The binder covered a patch of an Acetobacterium DUF2922 domain-containing protein where a helix lies beside nonpolar strand residues. A lysine ends the helix, and another sits in a flanking loop.

Target sequence: MAANTILQLTFKRSDLKTTTMSITNPKPGLTVDAVNTAMAGIIAKNIFAPDGMDLISKAKAELVVTDTTSFSMS

Starting antibody Fv: VH: EVKLLESGGGLVQPGGSLKLSCAASGFSIDDEIMNWVRQAPGKGLEWIGEINNLINWKNYTPSLKDKFIISRDNAKNTLYLQMIKVRSEDTALYYCVRERYTPFDFDSWGQGTLVTVSA VL: QAVVTQESALTTSPGETVTLTCRSSTGASVARYLVNWVQEKPDHLFTGLIGGKLNRIPGVPARFSGSLIGDKAALTITGAQTEDEAIYFCALESLSFTVFGGGTKLTVL

Predicted complex (target, then binder):
């Protein structure tokens, strides 16, 4: 169940494109404040952005839930 | 006073598994970045990985990614390192290290717990 | 994976100023990393000295300072004392990894 939940953090890059990081098994009961603080720290810590571009601002954060229904085959 | 106490080290055979603990006091691990670092006999320091506890974001040294699992129990204020299919080169002192989320410093180190892998 | 290079050993005397350096083997400027400095004393006693914003960690003596000099990070001990004899590691931290240098053994004679 929890394995089907992903926190996606999207940042704006210095080249004006976006990059998305995916966190599996995110913390239950995430608050907006916790997500904002984490994203601010990632921006502040990111001296080497993915592909050499700096992260400059927060674009969005999403909690993505995927439900899988299995059908028994006989 | 900030304290980190590692435990759970010991003798383990190659291919075995072991779960290390780091009990934290004086702060909440939920608010910080927690790191595992090891030192093999006669060697320097090797960063194993980290967990950003704000969002449960984990990162590992690429070569160690499938050998170690970092987790925590916020109710016990305890960090864990699960070691999988250990090999002789995993013999080391294992340290739990706090990295304050701001200003990103490795300010507090535990005493280490010794893991010995021998046949 | 980057290799972080430090002097293997340095010798100084009480009262002297000594500078330890840290660089990336990839040629990338260390200004693109968060750089930490950590002291190891005998019995595997680790103490953080300088944090990623070149901040002196609370409780660390004022004689320790961190800086960036050219393409290197530097730890300077102004007025070395005999108790500063130790191994000093730098750590280069990026978004998703940290790499420690090999450590510099400082002898104070």
């Amino acid at each position: 169940m929890a394995a089907n939940t992903i926190l996606q953090l999207t940042f704006k890059r210095s080249d004006l494109k976006t990059t998305t990081m995916s966190i599996t098994n995110p913390k239950p009961g995430l608050t907006v404040d916790a997500v904002n603080t984490a994203m601010a720290g990632i921006i502040a810590k990111n001296i080497f952005a993915p592909d050499g571009m700096d992260l400059i601002s927060k674009a969005k954060a999403e909690l993505v839930v995927t439900d899988t229904t299995s059908f028994s085959m006989s | 006073e900030v304290k980190l106490l590692e435990s759970g080290g010991g003798l383990v055979q190659p291919g075995g598994s072991l779960k290390l603990s780091c009990a934290a006091s004086g702060f909440s691990i939920d608010d910080e970045i927690m790191n595992w670092v090891r030192q093999a006999p006669g060697k320097g320091l090797e960063w194993i990985g980290e967990i950003n506890n704000l969002i449960n974001w984990k990162n590992y040294t690429p070569s160690l990614k499938d050998k170690f699992i970092i987790s925590r129990d916020n109710a016990k204020n305890t960090l864990y390192l699960q070691m999988i299919k250990v090999r002789s080169e995993d013999t080391a002192l294992y340290y739990c290290v706090r990295e304050r989320y701001t200003p990103f410093d490795f300010d507090s180190w535990g005493q280490g717990t010794l893991v010995t892998v021998s046949a | 994976q980057a290799v972080v290079t430090q002097e293997s050993a340095l010798t100084t005397s009480p009262g002297e100023t000594v500078t330890l350096t840290c660089r990336s083997s990839t040629g990338a400027s260390v200004a693109r990393y968060l750089v930490n400095w950590v002291q190891e004393k005998p019995d595997h006693l680790f103490t953080g000295l300088i944090g990623g914003k070149l901040n002196r960690i609370p409780g660390v003596p004022a004689r320790f300072s961190g800086s960036l000099i050219g393409d290197k990070a530097a730890l300077t001990i102004t007025g070395a004392q005999t108790e500063d004899e130790a191994i000093y590691f730098c750590a280069l931290e990026s978004l998703s990894f940290t790499v420690f240098g090999g450590g510099t053994k400082l002898t104070v004679l």

Binder residues are marked HC (heavy chain) or LC (light chain), unmarked residues are the target's, and numbering is sequential along each chain. All structures and effects on binding were computed, not measured.

## Design 1

The swaps were HC N56D and HC E99W. HC Asn56, in CDR-H2, had hydrogen-bonded to the Asn25 backbone and touched Pro26, while HC Glu99, in CDR-H3, formed a salt bridge with Lys45. The pair was predicted to weaken binding. No reliable pose emerged, but replacing an acid beside Lys45 with a bulky ring was one plausible cost.

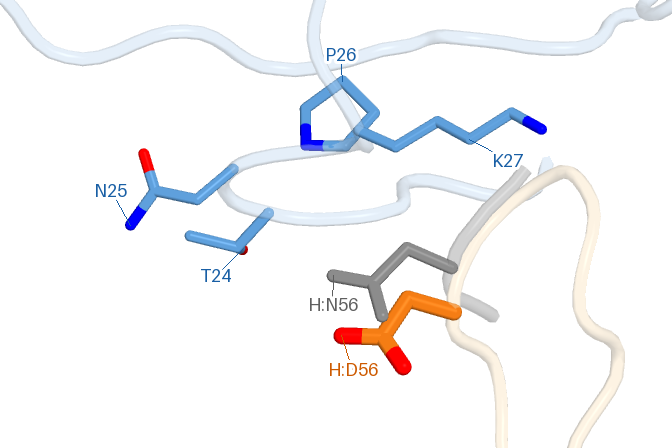
HC N56D near Asn25 and Pro26, with the old side chain gray, the new one orange and target residues blue. In every panel, a dashed line is a polar contact in that particular model; the description keeps to bonds found in a majority of the models.

## Design 2

This design combined HC E32Y, N53G, W57M and Y101P. HC Glu32 had no stable contact, HC Asn53 grazed Lys27, and HC Trp57 covered Met21, Ile23 and Ile42. HC Tyr101 lay on Thr37, Ala38 and Gly41, hydrogen-bonding to the Ala38 backbone.

Predicted binding was about the same, and the baseline stayed. HC Met57 kept both isoleucines and HC Pro101 left the helix, while LC Leu95 gained packing and a backbone hydrogen bond with Lys45, perhaps offsetting the losses.

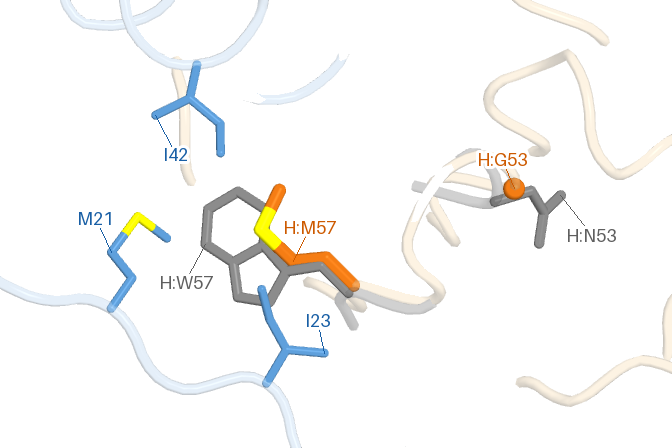
HC W57M and N53G, shown with Met21, Ile23 and Ile42.

## Design 3

HC L54Y and HC W57Y put two tyrosines in CDR-H2, replacing the leucine on Thr37 and Ala38 and the tryptophan over Met21, Ile23 and Ile42. The modelled interaction got far weaker, with no dependable pose. A ring may have crowded the helix, or a hydroxyl may have suited the nonpolar patch poorly.

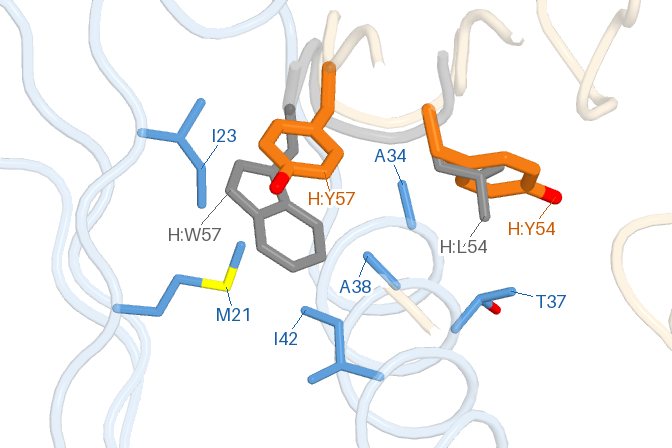
HC L54Y and W57Y, shown with Met21, Ile23, Thr37, Ala38 and Ile42.

## Design 4

HC L54M changed the leucine on Thr37 and Ala38, and LC Y33V changed a CDR-L1 tyrosine that brushed Ile47 and Phe48. The design was predicted to bind worse. HC Met54 kept the same partners and LC Val33 grazed only Phe48, differences too small to explain the result clearly.

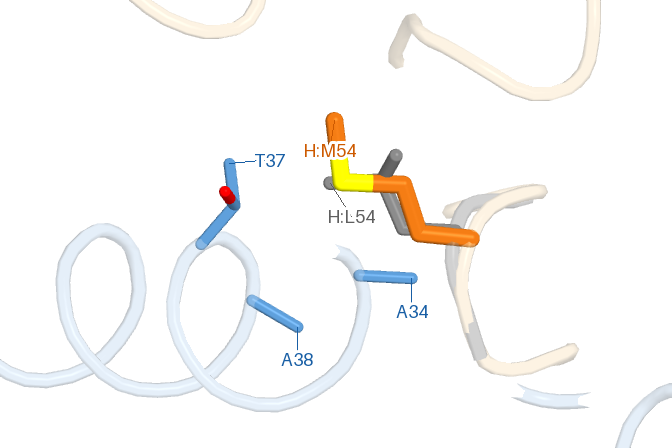
HC L54M beside Ala34, Thr37 and Ala38.

## Design 5

HC N53R came with LC R32A, L34F and L95S. HC Asn53 had grazed Lys27, and LC Arg32 had engaged the Ile47 backbone, Phe48 and Asp54. LC Leu34 rested on Lys45, and LC Leu95 on Ile42 and Asn46. Together the swaps were predicted to destabilize the complex greatly. The pose was uncertain, but disturbing so much of the light chain's footprint probably contributed.

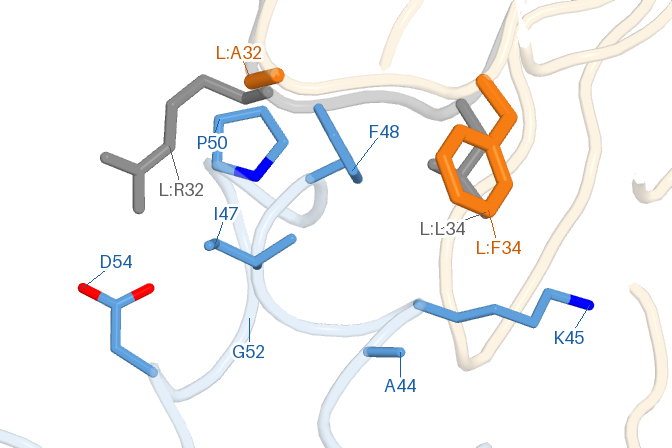
LC R32A and L34F, shown with Lys45, Ile47, Phe48 and Asp54.

## Design 6

HC N53G, W57M and Y101P returned, at positions facing Lys27, the nonpolar patch and the helix respectively. With them came LC E93D, shortening a CDR-L3 acid that lay against Lys45 and paired with its charge. The modelled interaction got stronger, and this became the baseline.

LC Asp93 kept the salt bridge, HC Met57 covered Ile23 and Ile42, and the HC Gly53 backbone hydrogen-bonded to Lys27. HC Asp30 added packing on Lys27, HC Leu54 reached Ala34, and LC Leu95 made a backbone hydrogen bond with Lys45. The shorter acid may have allowed closer seating, although this design also differed from design 2 in lacking HC E32Y.

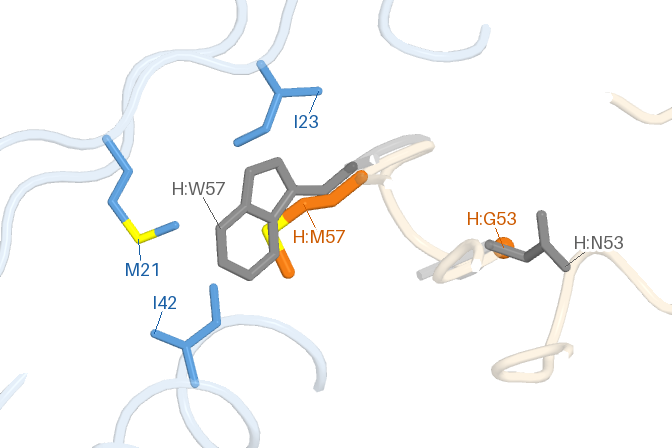
HC W57M and N53G, with Met21, Ile23 and Ile42 drawn.

## Design 7

HC N56L replaced the asparagine bonded to the Asn25 backbone, and HC M57W restored tryptophan where methionine touched Ile23 and Ile42. Binding was predicted to weaken. HC Leu56 leaned on Lys27, and HC Trp57 met Met21 and Ile42 but not Ile23. The added bulk may have shifted CDR-H2, though neither swap was tested alone.

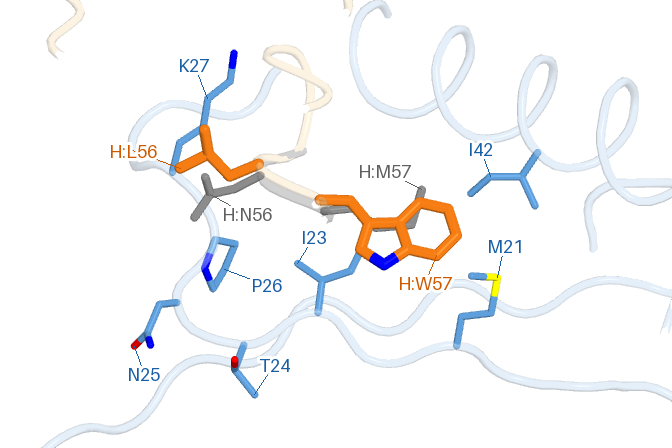
HC M57W and N56L, shown with Met21, Ile23, Asn25, Lys27 and Ile42.

## Design 8

The swaps were HC D30G, HC E99Q, LC D93T and LC L95T. HC Asp30 had paired with Lys27, both other acids with Lys45, and LC Leu95 had touched Ile42, Lys45 and Asn46. The design was predicted to bind far worse and could not be placed reliably. Removing three acids likely left both lysines short of countercharge.

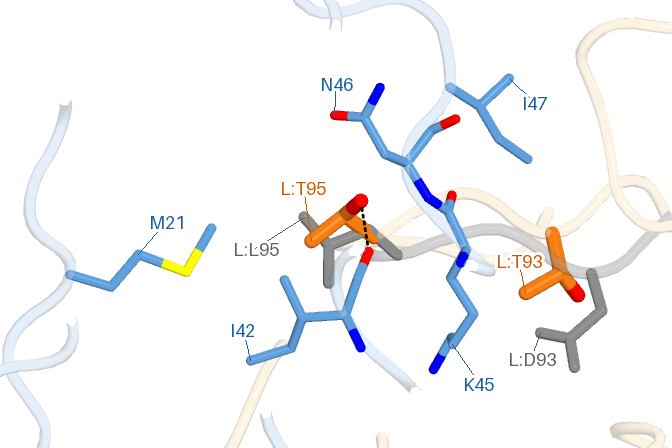
LC L95T and D93T near Ile42, Lys45 and Asn46.

## Design 9

LC R32M replaced an arginine that lay on Ile47 and Phe48 and paired with Asp54, while LC S94D replaced a serine grazing Lys45. The modelled interaction got much weaker. LC Met32 retained only Phe48, and LC Asp94 formed no salt bridge with Lys45. Lost packing, or a more negative surface near Asp54, could have been responsible.

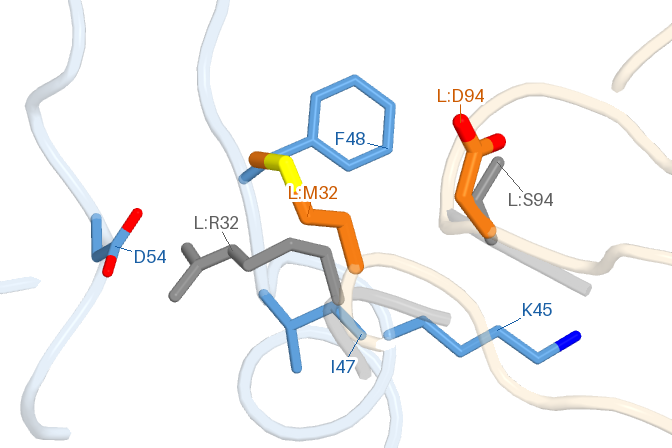
LC R32M and S94D, shown with Lys45, Ile47, Phe48 and Asp54.

## Design 10

HC G53E and N56V changed residues hydrogen-bonded to Lys27 and Asn25, while LC L34I and D93I changed two partners of Lys45. The set was predicted to destabilize the complex severely. With no trustworthy pose the cause stayed open, though exchanging an acid for a nonpolar group beside Lys45 was a likely contributor.

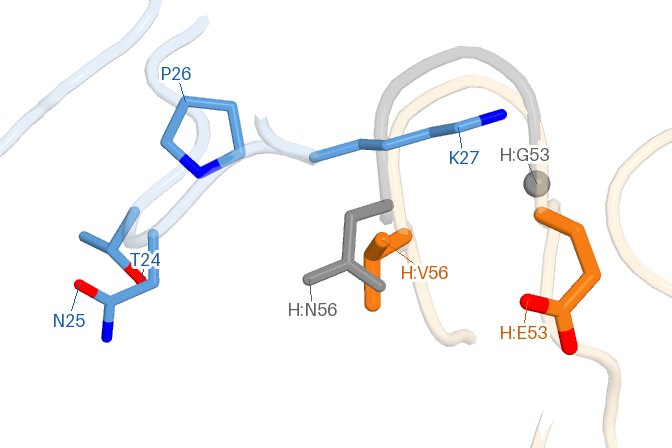
HC N56V and G53E near Asn25, Pro26 and Lys27.

## Design 11

HC N56K replaced the asparagine bonded to the Asn25 backbone, and LC Y33Q replaced a tyrosine now resting on Ile47. This pair was predicted to weaken binding sharply. HC Lys56 kept the hydrogen bond, and LC Gln33 moved onto Phe48. A positive charge near Lys27, or the loss of aromatic cover on Ile47, may have been costly.

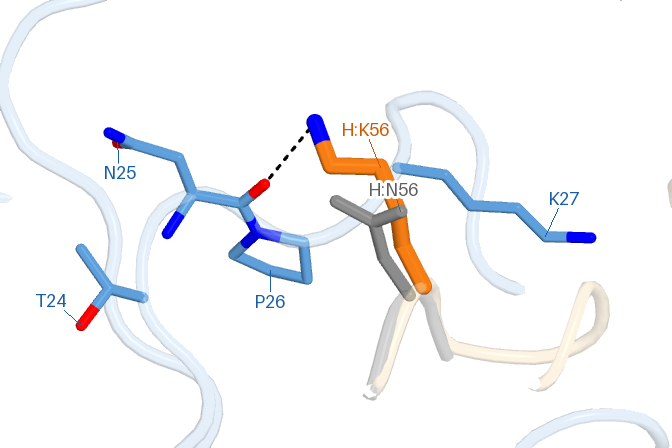
HC N56K beside Thr24, Asn25, Pro26 and Lys27.

## Design 12

HC P101Y and HC F104L both lay in CDR-H3. The proline had only brushed Thr37, while the phenylalanine covered Gly41, Ala44 and Lys45. The modelled interaction was essentially unchanged, so the baseline stayed. HC Tyr101 recovered its helix contacts and hydrogen bond, HC Leu104 touched only Lys45, and HC Leu54 lost Ala34. Gains and losses may have cancelled.

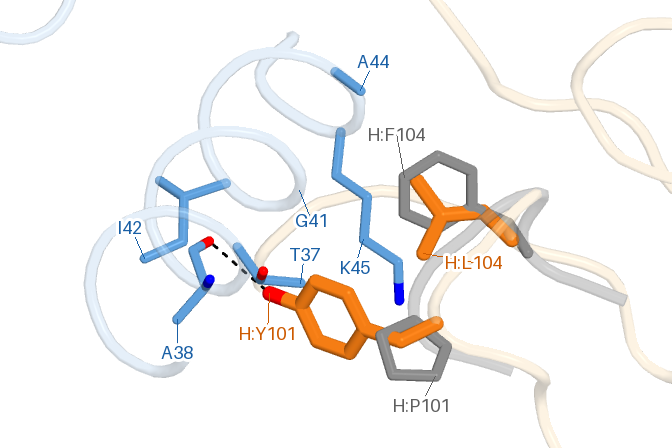
HC F104L and P101Y, shown with Thr37, Ala38, Gly41, Ala44 and Lys45.

## Design 13

HC F104L alone replaced the ring over Gly41, Ala44 and Lys45. It was predicted to stabilize the complex and joined the baseline. HC Leu104 lay against Lys45 and LC Leu34 gained Ala44, although LC Arg32 lost Ile47. The smaller side chain probably let the helix settle closer. Comparison with design 12 suggested that, alongside this leucine, proline suited HC position 101 better than tyrosine despite touching less.

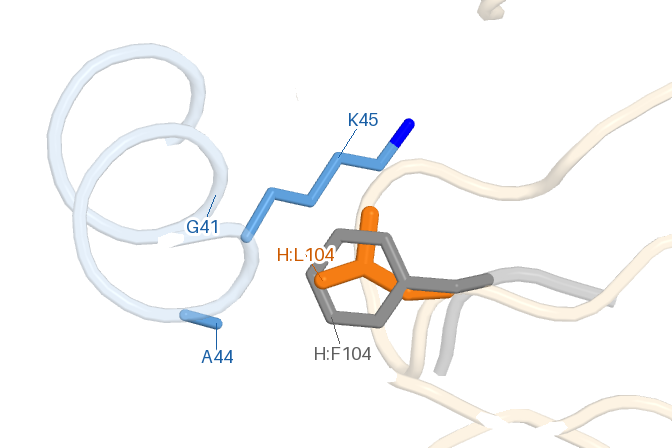
HC F104L beside Gly41, Ala44 and Lys45.

## Design 14

HC E50D shortened a CDR-H2 acid paired with Lys45, and LC S94T enlarged a serine now touching Ile47. Predicted binding hardly moved, and neither swap was kept. HC Asp50 made no lasting contact, and LC Thr94 merely grazed Lys45. This salt bridge appeared dispensable, perhaps because HC Glu99 and LC Asp93 remained.

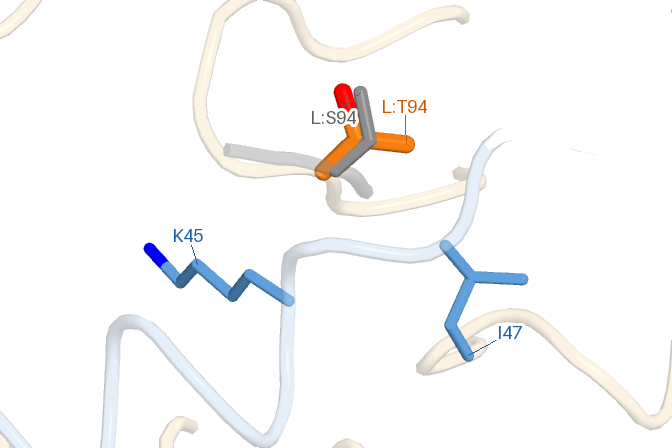
LC S94T, shown with Lys45 and Ile47.

## Design 15

HC G53Y replaced the glycine whose backbone bonded to Lys27, and LC K53V replaced a CDR-L2 lysine that skimmed Ala44. The design was predicted to bind much worse. HC Tyr53 only grazed Lys27, and LC Val53 had no stable contact. HC Leu54 lost Ala34 and HC Ile55 lost Leu7, suggesting that the ring displaced CDR-H2.

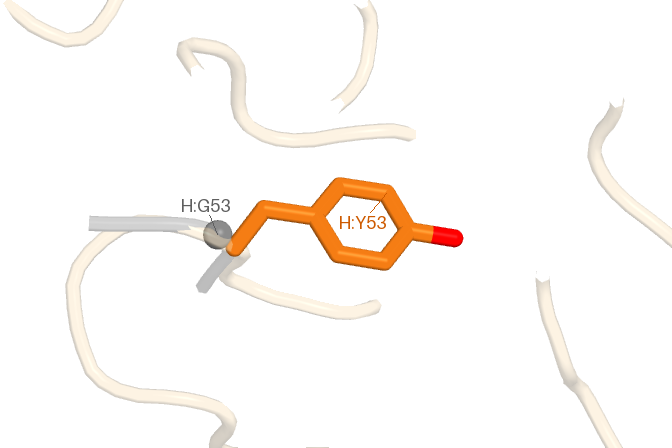
Close-up of HC G53Y.

## Design 16

HC E50Y and HC L54M changed the acid paired with Lys45 and the leucine on Ala34, Thr37 and Ala38. The modelled interaction became far weaker, and no credible pose resulted. Since design 14 had tolerated losing that salt bridge, tyrosine's bulk or the missing charge seemed likelier causes. The methionine, also present in design 4, may have contributed.

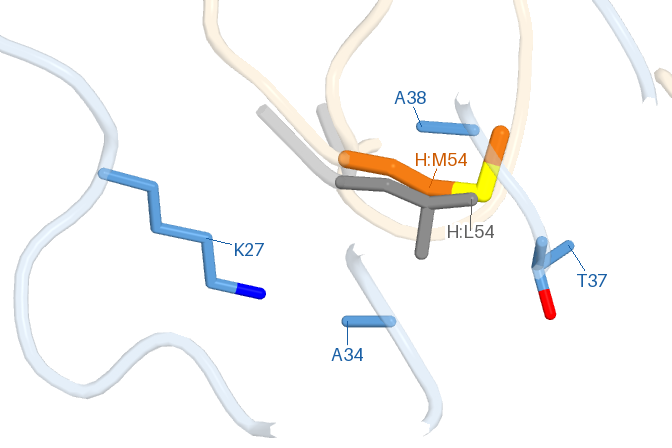
HC L54M, shown with Lys27, Ala34, Thr37 and Ala38.

## Design 17

HC N56G removed the side chain at the Asn25 backbone contact, and LC S96H changed a CDR-L3 serine with no stable partner. The pair was predicted to strengthen binding and was kept.

HC Gly56 only skimmed Ile23, Asn25 and Lys27, and LC His96 made no lasting contact. HC Gly53 lost its bond to Lys27, but HC Ile55 gained a backbone-to-backbone bond with that residue and reached Leu30, while LC Leu95 picked up Asn46. Glycine's flexibility may have let HC Ile55 sit deeper, though the swaps were not separated.

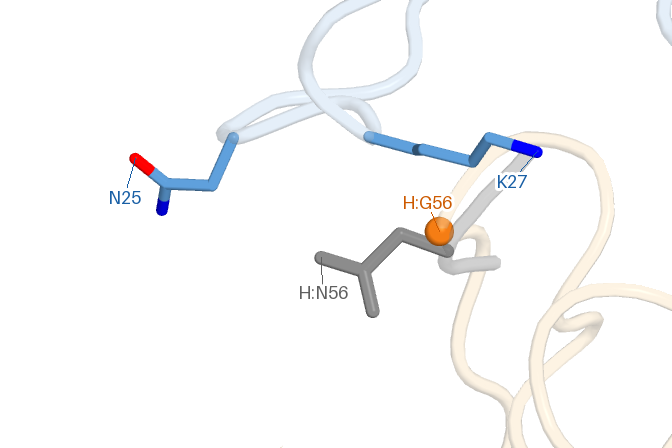
HC N56G beside Asn25 and Lys27.

## The resulting design

Design 17 was the best overall and was predicted to bind far better than the start. It carried HC N53G, N56G, W57M, Y101P and F104L, with LC E93D and S96H.

Final sequence: VH: EVKLLESGGGLVQPGGSLKLSCAASGFSIDDEIMNWVRQAPGKGLEWIGEINGLIGMKNYTPSLKDKFIISRDNAKNTLYLQMIKVRSEDTALYYCVRERPTPLDFDSWGQGTLVTVSA VL: QAVVTQESALTTSPGETVTLTCRSSTGASVARYLVNWVQEKPDHLFTGLIGGKLNRIPGVPARFSGSLIGDKAALTITGAQTEDEAIYFCALDSLHFTVFGGGTKLTVL

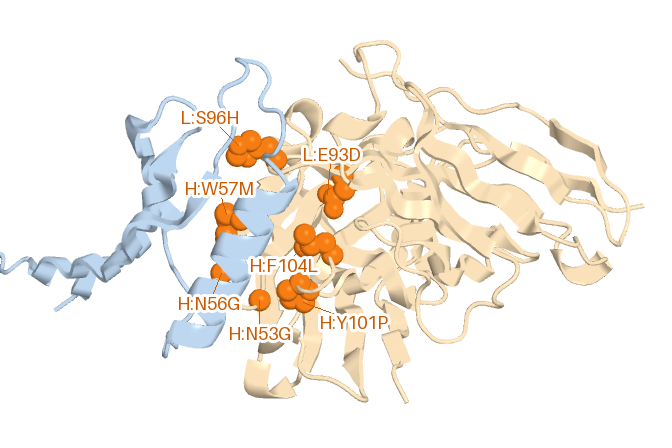
The final complex, with the target pale blue, the binder pale orange and side chains changed from the start as orange spheres.

## What this target wants

The predictions favored acids around both lysines. Lys45 paired with HC Glu50, HC Glu99 and LC Asp93, flanked by HC Leu104, LC Leu34 and LC Leu95, while Lys27 paired with HC Asp30. Shortening an acid was tolerated at HC 50 and LC 93, but every design that neutralized any of these acids was predicted to bind worse, always with other swaps present.

On the nonpolar surface, the models favored medium-sized, nonaromatic side chains: HC Leu54 on the helix, HC Ile55 among Leu7, Ile23, Leu30, Val35 and Ala38, and HC Met57 on Ile23 and Ile42. They also favored glycines at HC 53 and 56, proline at HC 101, and keeping LC Arg32 and LC Tyr33 near Ile47 and Phe48, although the arginine's salt bridge was absent from the final model.

The predictions argued against tyrosine at HC 50, 53 or 54 and against charged or bulky nonpolar residues at HC 56, with the caution that this evidence came from combined swaps. Room for the loops to settle appeared to matter more than the extra contacts of a large side chain.